How a nanobody's side chains meet one face of an OmpA family protein

The target is a bacterial OmpA family protein, or one domain of it; such domains are best known for gripping the cell wall. The binder is a nanobody, a single antibody domain that binds mainly through three loops, CDR1, CDR2 and CDR3. No laboratory measurements stand behind this text: the structures and the effects on binding are all computed predictions. Residues are counted straight along each chain as shown.

Target sequence: MPDAATKLQIQELLNKIQDAYFDFARHTLRPDAETALRANSKTLSEIIQQYPDFRLTVEGYCDERGSDEFNMALGDARAKQAKDYLVSLGLPGGQLKTVSYGKEKQVCTEHDEDCWQKNRRAHLTQAQ
Starting design: EVQLVESGGGLVQAGGSLRLSCVASGIILGNRLLAWYRQPPGNERDWVATILGTVTDYADSVKGRFTVSRDNAKNTLYLQMNSLEPEDTATYYCWDDTLDIWGQGTLVTVSS

A model of the two together, with the target as the first chain:
Amino acid sequence: MPDAATKLQIQELLNKIQDAYFDFARHTLRPDAETALRANSKTLSEIIQQYPDFRLTVEGYCDERGSDEFNMALGDARAKQAKDYLVSLGLPGGQLKTVSYGKEKQVCTEHDEDCWQKNRRAHLTQAQ
Amino acid sequence: EVQLVESGGGLVQAGGSLRLSCVASGIILGNRLLAWYRQPPGNERDWVATILGTVTDYADSVKGRFTVSRDNAKNTLYLQMNSLEPEDTATYYCWDDTLDIWGQGTLVTVSS
């Protein structure tokens, strides 16, 4: 584990990380999601260069619509698409893992498209 | 070239059943996210059912009556339609999420 100062530096870089957003019922990366992941890959490469033991979790999320079971599968597919794209850009696959939260951790609870879009995402965070 | 070709449509009386097929060529369906949509005459295309791996989801209007399934040995997506109603009259399309491609459609007409 890095010391406290290094943890703060990593967190500052992680604050620059962007979510990759998805269309309703899709797990395919949109062009804006690819752009975000390309920017993320540069930041993540910088982190890994400074801290080679760094590990990343790619979290997949869905909006509230549909069954819990389907949304767990869809979230997993979204996380895998984002991870695979990052690996294609040169990130070490062994340092990235995926998890799905389906519709369990909504960042927005209103029942409208603006809110649903915020929930349809892949979110990148430091693995524990 | 990649193609999705639907078949199995036709004229059926209310309460009847049909099974639609969507045969893929140029890709392996595998565990892809695939869906059925339908376009009633004079209306927009409506979502009907989706399959992702072994998990399925359905529009409320067809739950309990329609079943989506996949036969990977035949590279074919199916829609089993039971207890058909006149409101189910539409052209049915299969769709692949990864490539965002559609079949040409198969017409289902449900008479009262």

In the starting model, the nanobody sits on a target face built from one helix (E69, F70, A73, L74, A77) and nearby loops (F24 to T28, and R65 to S67). CDR2 covers the helix: the binder's T50, V55 and D57 all touch the target's F70, V55 also reaches E69 and A73, and L52 rests on A73 and L74. CDR3 covers the loop: W95 lies against R26, while D97 forms a salt bridge with R26 and hydrogen bonds with R26, H27 and T28. This is the first working design, and each candidate below is compared with the working design of its moment.

Q: T50 in CDR2 is a small side chain with a hydroxyl, resting on the target's F70. What happens with the edit T50V, which swaps that hydroxyl for a methyl group?

A: The candidate is expected to bind about as well as the working design, which stays as it was. V50 still touches F70. The two side chains are similar in size, which probably explains the small effect.

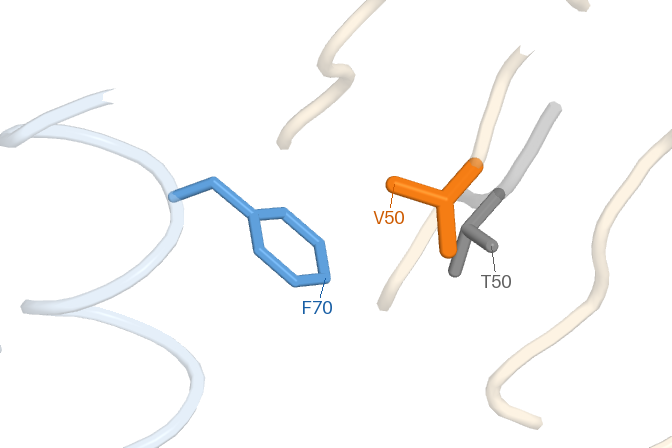
Close-up of T50V beside the target's F70, with the old side chain gray, the new one orange and the target blue. These views use one predicted model apiece and draw its polar contacts as dashes; the description keeps to bonds found in a majority of the models.

Q: Two CDR3 edits come together, W95Y and T98Y. W95 lies against the target's R26, and T98 only grazes H27 and T28. Does a pair of tyrosines suit this loop?

A: This candidate is expected to be a weaker binder, and the working design is kept. The modelling gives no trustworthy placement, so there are no new contacts to read. Tyrosine is much bulkier than threonine, so crowding at 98 is one possible cause, but the pair cannot be separated.

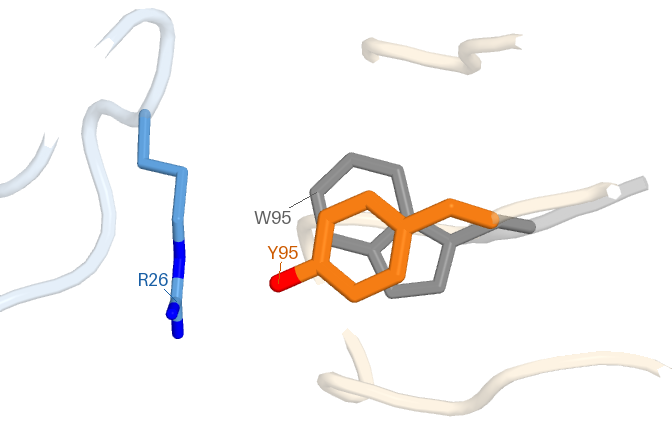
Close-up of W95Y beside the target's R26.

Q: V55 in CDR2 touches E69, F70 and A73 on the target's helix, and D100 in CDR3 has only a slight contact with R26. What do V55A and D100T do together?

A: A much stronger binder is expected, and both edits are carried forward. A55 keeps E69 and F70 but gives up A73, T100 now rests on T28, and the backbone of D97 loses its hydrogen bond to R26. The contacts do not show which edit matters more, or why the gain is so large.

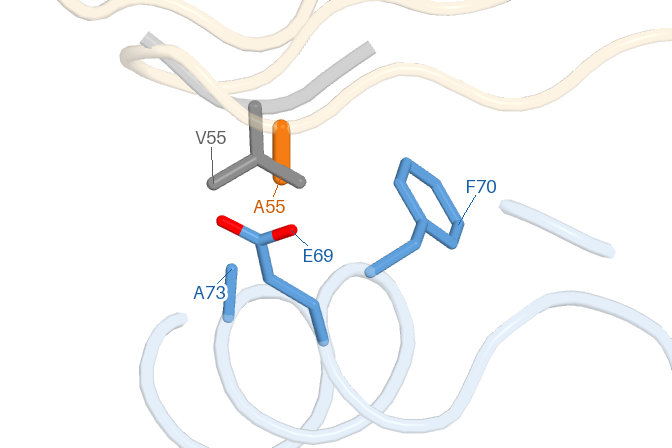
Close-up of V55A beside the target's E69, F70 and A73.

Q: L33 in CDR1 touches the target's H27, and T50 still rests on F70. Would larger side chains at both places, L33Y and T50M, add useful contact?

A: The prediction is a weaker binder, so neither edit is kept. Contacts do increase: Y33 reaches A25, H27 and F70 and hydrogen-bonds to the backbone of A25, while M50 touches A25 and F70. But W95 leaves R26, and D97 loses some of its hydrogen bonds to T28. Perhaps the added bulk disturbs CDR3's polar grip.

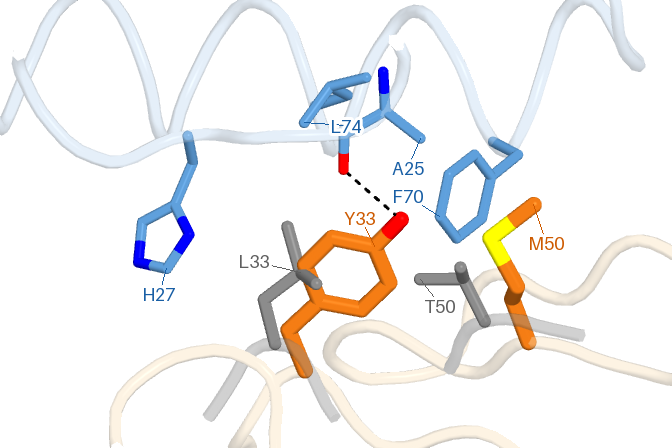
Close-up of L33Y and T50M beside the target's A25, H27, F70 and L74.

Q: The next candidate pairs A55L with D97G. A55 sits on E69 and F70; D97 holds the salt bridge with R26 and hydrogen bonds with H27 and T28. What follows when one side chain grows and the other disappears?

A: It is expected to be a far weaker binder, and the working design stands. No reliable pose emerges. Glycine has no side chain to carry a charge, so the lost salt bridge is a likely contributor, though A55L may also play a part.

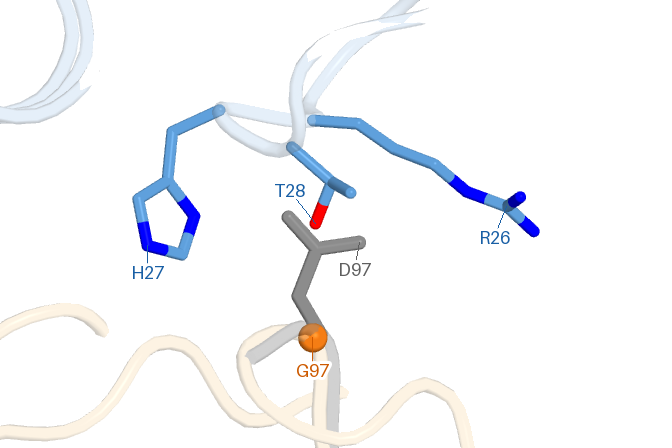
Close-up of D97G, laid onto the earlier design's pose, beside the target's R26, H27 and T28.

Q: D57, at the far end of CDR2, places a negative charge against the target's F70. What does D57S, a small and uncharged replacement, do?

A: On prediction this is a stronger binder, and S57 joins the working design. S57 still touches F70, and the binder's Y37 gains a hydrogen bond to R26. Since the edit stands alone, the gain belongs to it; a likely reason is that a charge gains little beside a greasy aromatic ring.

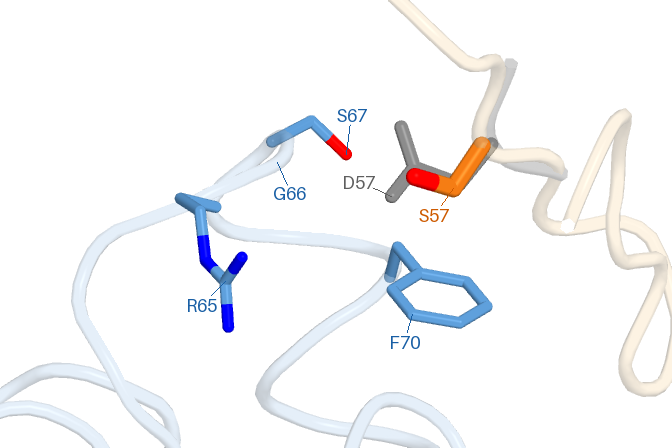
Close-up of D57S beside the target's R65, G66, S67 and F70.

Q: Now A55R and S57Q lengthen two CDR2 side chains at once. A55 touches E69 and F70, and S57 touches F70. Can the arginine profit from the negative charge on E69?

A: The candidate is expected to be a far weaker binder and is set aside. R55 does form a salt bridge with E69 while still touching F70, and Q57 touches G66 and F70. These contacts look favorable, so they do not explain the drop.

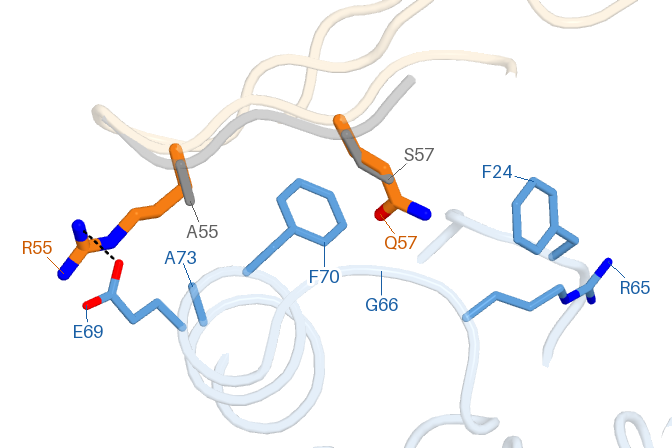
Close-up of A55R and S57Q beside the target's F24, R65, G66, E69, F70 and A73.

Q: L52 rests on the target's A73 and L74, and A55 on E69 and F70. How does the helix side of the interface take L52S and A55T, which make both positions more polar?

A: Binding is predicted to be far weaker, and the working design does not change. The model finds no dependable pose. Serine is smaller and more polar than leucine, a poor match for A73 and L74, so L52S may be to blame, but A55T came with it.

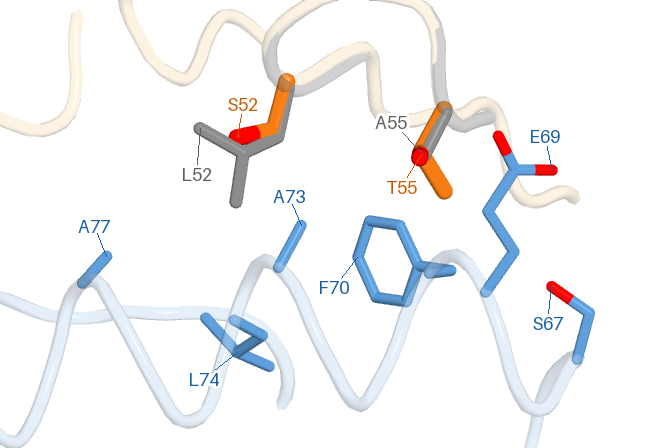
Close-up of L52S and A55T, laid onto the earlier design's pose, beside the target's S67, E69, F70, A73, L74 and A77.

Q: L33 touches R26 and H27, and T100 rests on T28. What do L33I, a change of shape, and T100D, the return of a negative charge, do together?

A: A far weaker binder is expected, so L33 and T100 remain. Again the complex cannot be modelled with confidence. The restored charge at 100 may be unwelcome, but L33I could equally contribute.

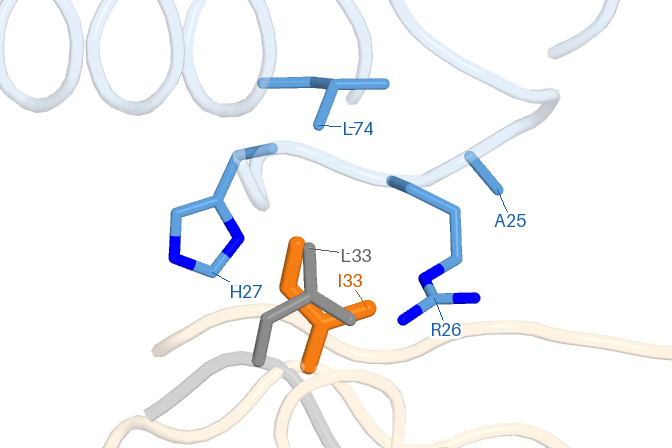
Close-up of L33I beside the target's A25, R26, H27 and L74.

Q: T98 lies next to D97 in CDR3 and has only a light contact with the target's H27. What does the single edit T98E do?

A: The result is a far weaker binder by prediction, and T98 stays. No firm pose is found. With nothing else changed, the loss is due to this edit. Glutamate is larger than threonine and adds a second negative charge beside D97, which may upset the loop.

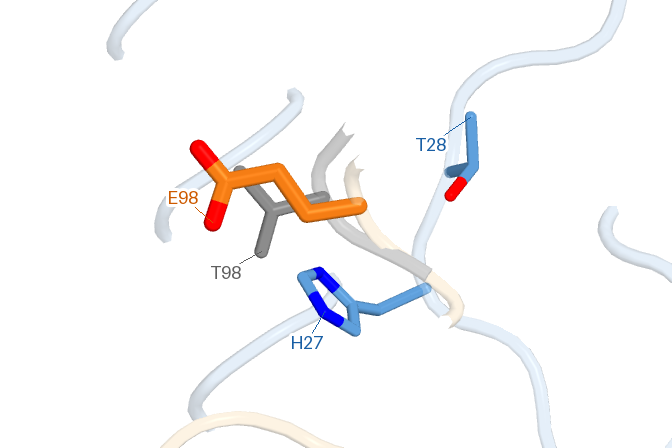
Close-up of T98E beside the target's H27 and T28.

Q: T50 and S57 both rest on F70. One candidate makes both larger, with T50F adding an aromatic ring and S57R a long positive chain. Does F70 welcome them?

A: Together they are expected to make a far weaker binder, and neither is adopted. The pose is not reliable. The target already has a positive charge nearby at R65, so arginine may be repelled, though T50F could be at fault as well.

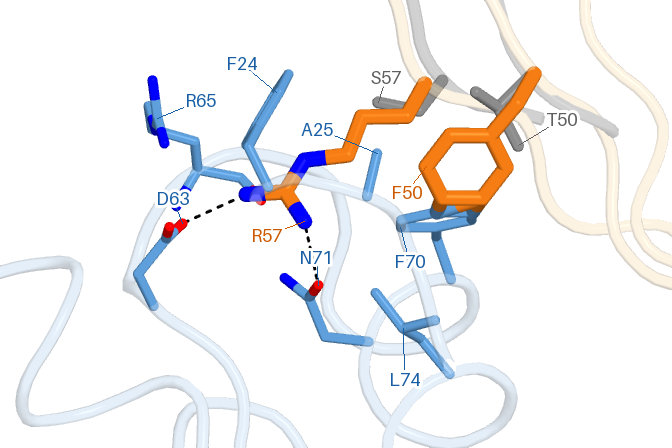
Close-up of S57R and T50F beside the target's F24, A25, D63, R65, F70, N71 and L74.

Q: S57 touches F70 and T100 touches T28. What if position 57 receives the aromatic ring instead, as S57F, alongside T100N?

A: This one is expected to be a stronger binder, and both edits enter the working design. F57 spreads over F24, R65, G66 and F70, while N100 has just a faint contact with R26. T98 gains a hydrogen bond to H27, but Y37 loses its bond to R26 and D97 loses two to T28. The broad, greasy contact of F57 is a plausible source of the gain, though T100N is not ruled out.

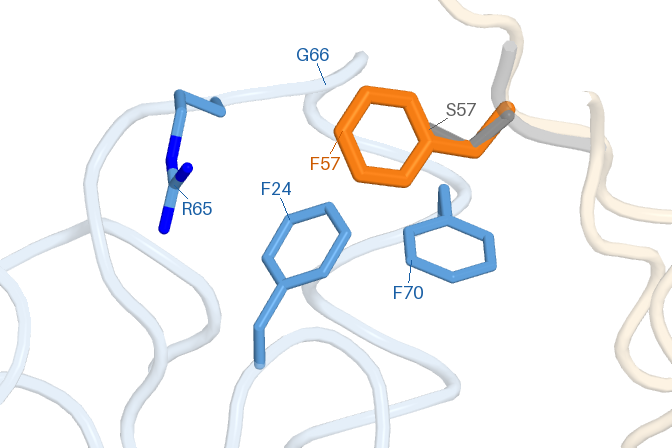
Close-up of S57F beside the target's F24, R65, G66 and F70.

Q: A55 touches E69 and F70. What does A55V, which puts the original valine back, do in the present setting?

A: Little changes: it is expected to bind about equally well, and A55 is retained. V55 touches the same two residues. Both side chains are small and nonpolar, which probably makes them interchangeable here.

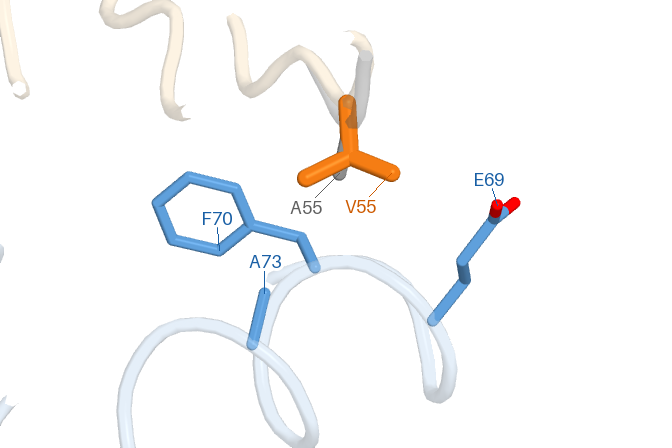
Close-up of A55V beside the target's E69, F70 and A73.

Q: L33M and A55D come next. L33 now has only faint contacts with A25, H27 and L74, while A55 lies on E69 and F70. Can position 55 carry a negative charge?

A: The pair is expected to be a far weaker binder, and the working design holds. No confident placement results. Aspartate would put its charge near E69, which is also negative, so repulsion is a fair guess, with L33M as a second suspect.

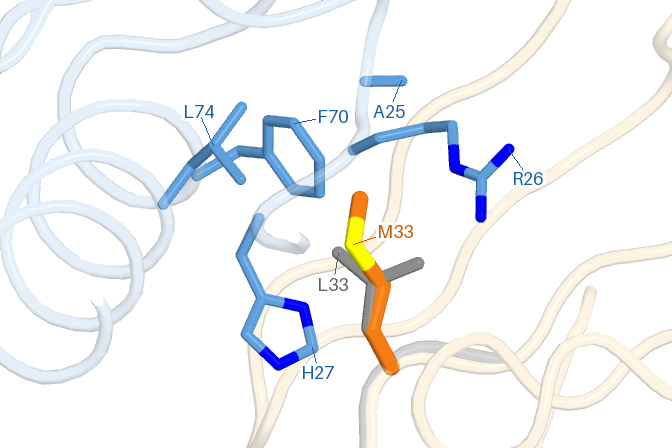
Close-up of L33M, laid onto the earlier design's pose, beside the target's A25, R26, H27, F70 and L74.

Q: L52 still covers A73 and L74, and T98 hydrogen-bonds to H27. What happens with L52F, a larger nonpolar side chain, together with T98E?

A: Predicted binding falls far below that of the working design, which is kept. The pose is unreliable. T98E alone gave a similar loss in an earlier setting, so it may account for this one, leaving L52F largely untested.

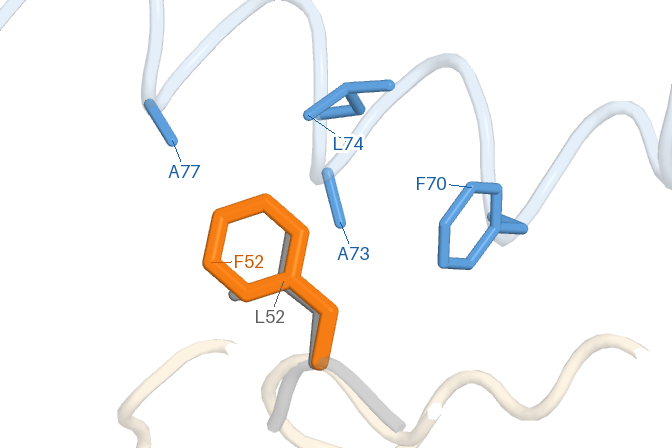
Close-up of L52F, laid onto the earlier design's pose, beside the target's F70, A73, L74 and A77.

Q: The next candidate joins A55E and D97N. A55 touches E69 and F70; D97 has its salt bridge with R26 and hydrogen bonds with R26, H27 and T28. Is asparagine, similar in size but uncharged, an adequate stand-in?

A: The pair is expected to be a far weaker binder, and neither edit is kept. The model offers no settled pose. Asparagine cannot form the salt bridge with R26, and A55E brings a negative charge near E69; either could be responsible.

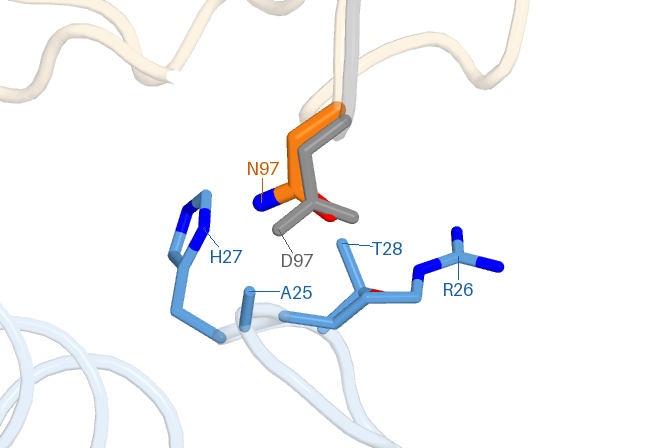
Close-up of D97N, laid onto the earlier design's pose, beside the target's A25, R26, H27 and T28.

The trials end here, and the last working design is the best overall. It differs from the start by V55A, D57F and D100N, and is expected to be a far stronger binder than the starting design.

Final design: EVQLVESGGGLVQAGGSLRLSCVASGIILGNRLLAWYRQPPGNERDWVATILGTATFYADSVKGRFTVSRDNAKNTLYLQMNSLEPEDTATYYCWDDTLNIWGQGTLVTVSS

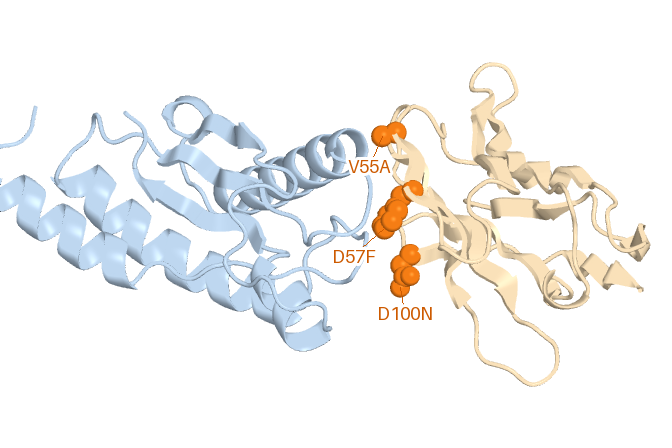
The whole final complex, with the target pale blue, the binder pale orange and the changed side chains as orange spheres.

What does this target want from a binder? The predictions favor a greasy CDR2 over the helix and a polar, negatively charged anchor in CDR3. Position 57 gives the clearest lesson: losing aspartate's charge helps on its own, and a broad aromatic ring that reaches F24 and F70 appears to help further. Position 55 wants something small and nonpolar, alanine or valine; every charged or larger replacement there fared far worse, though always beside another edit. Position 50 accepts threonine or valine, and larger side chains only appeared in losing pairs. L52 suits A73 and L74, and is best left alone.

In CDR3, keep D97 for its salt bridge with R26 and its hydrogen bonds; both replacements fared badly, but never alone. Keep T98 small, since glutamate there is costly by itself. W95 and L33 are safest unchanged, on thinner evidence. At position 100, threonine and asparagine both appear in improved designs and aspartate does not, which hints against a negative charge there. Finally, more contacts do not guarantee stronger predicted binding, as the salt bridge from R55 to E69 shows.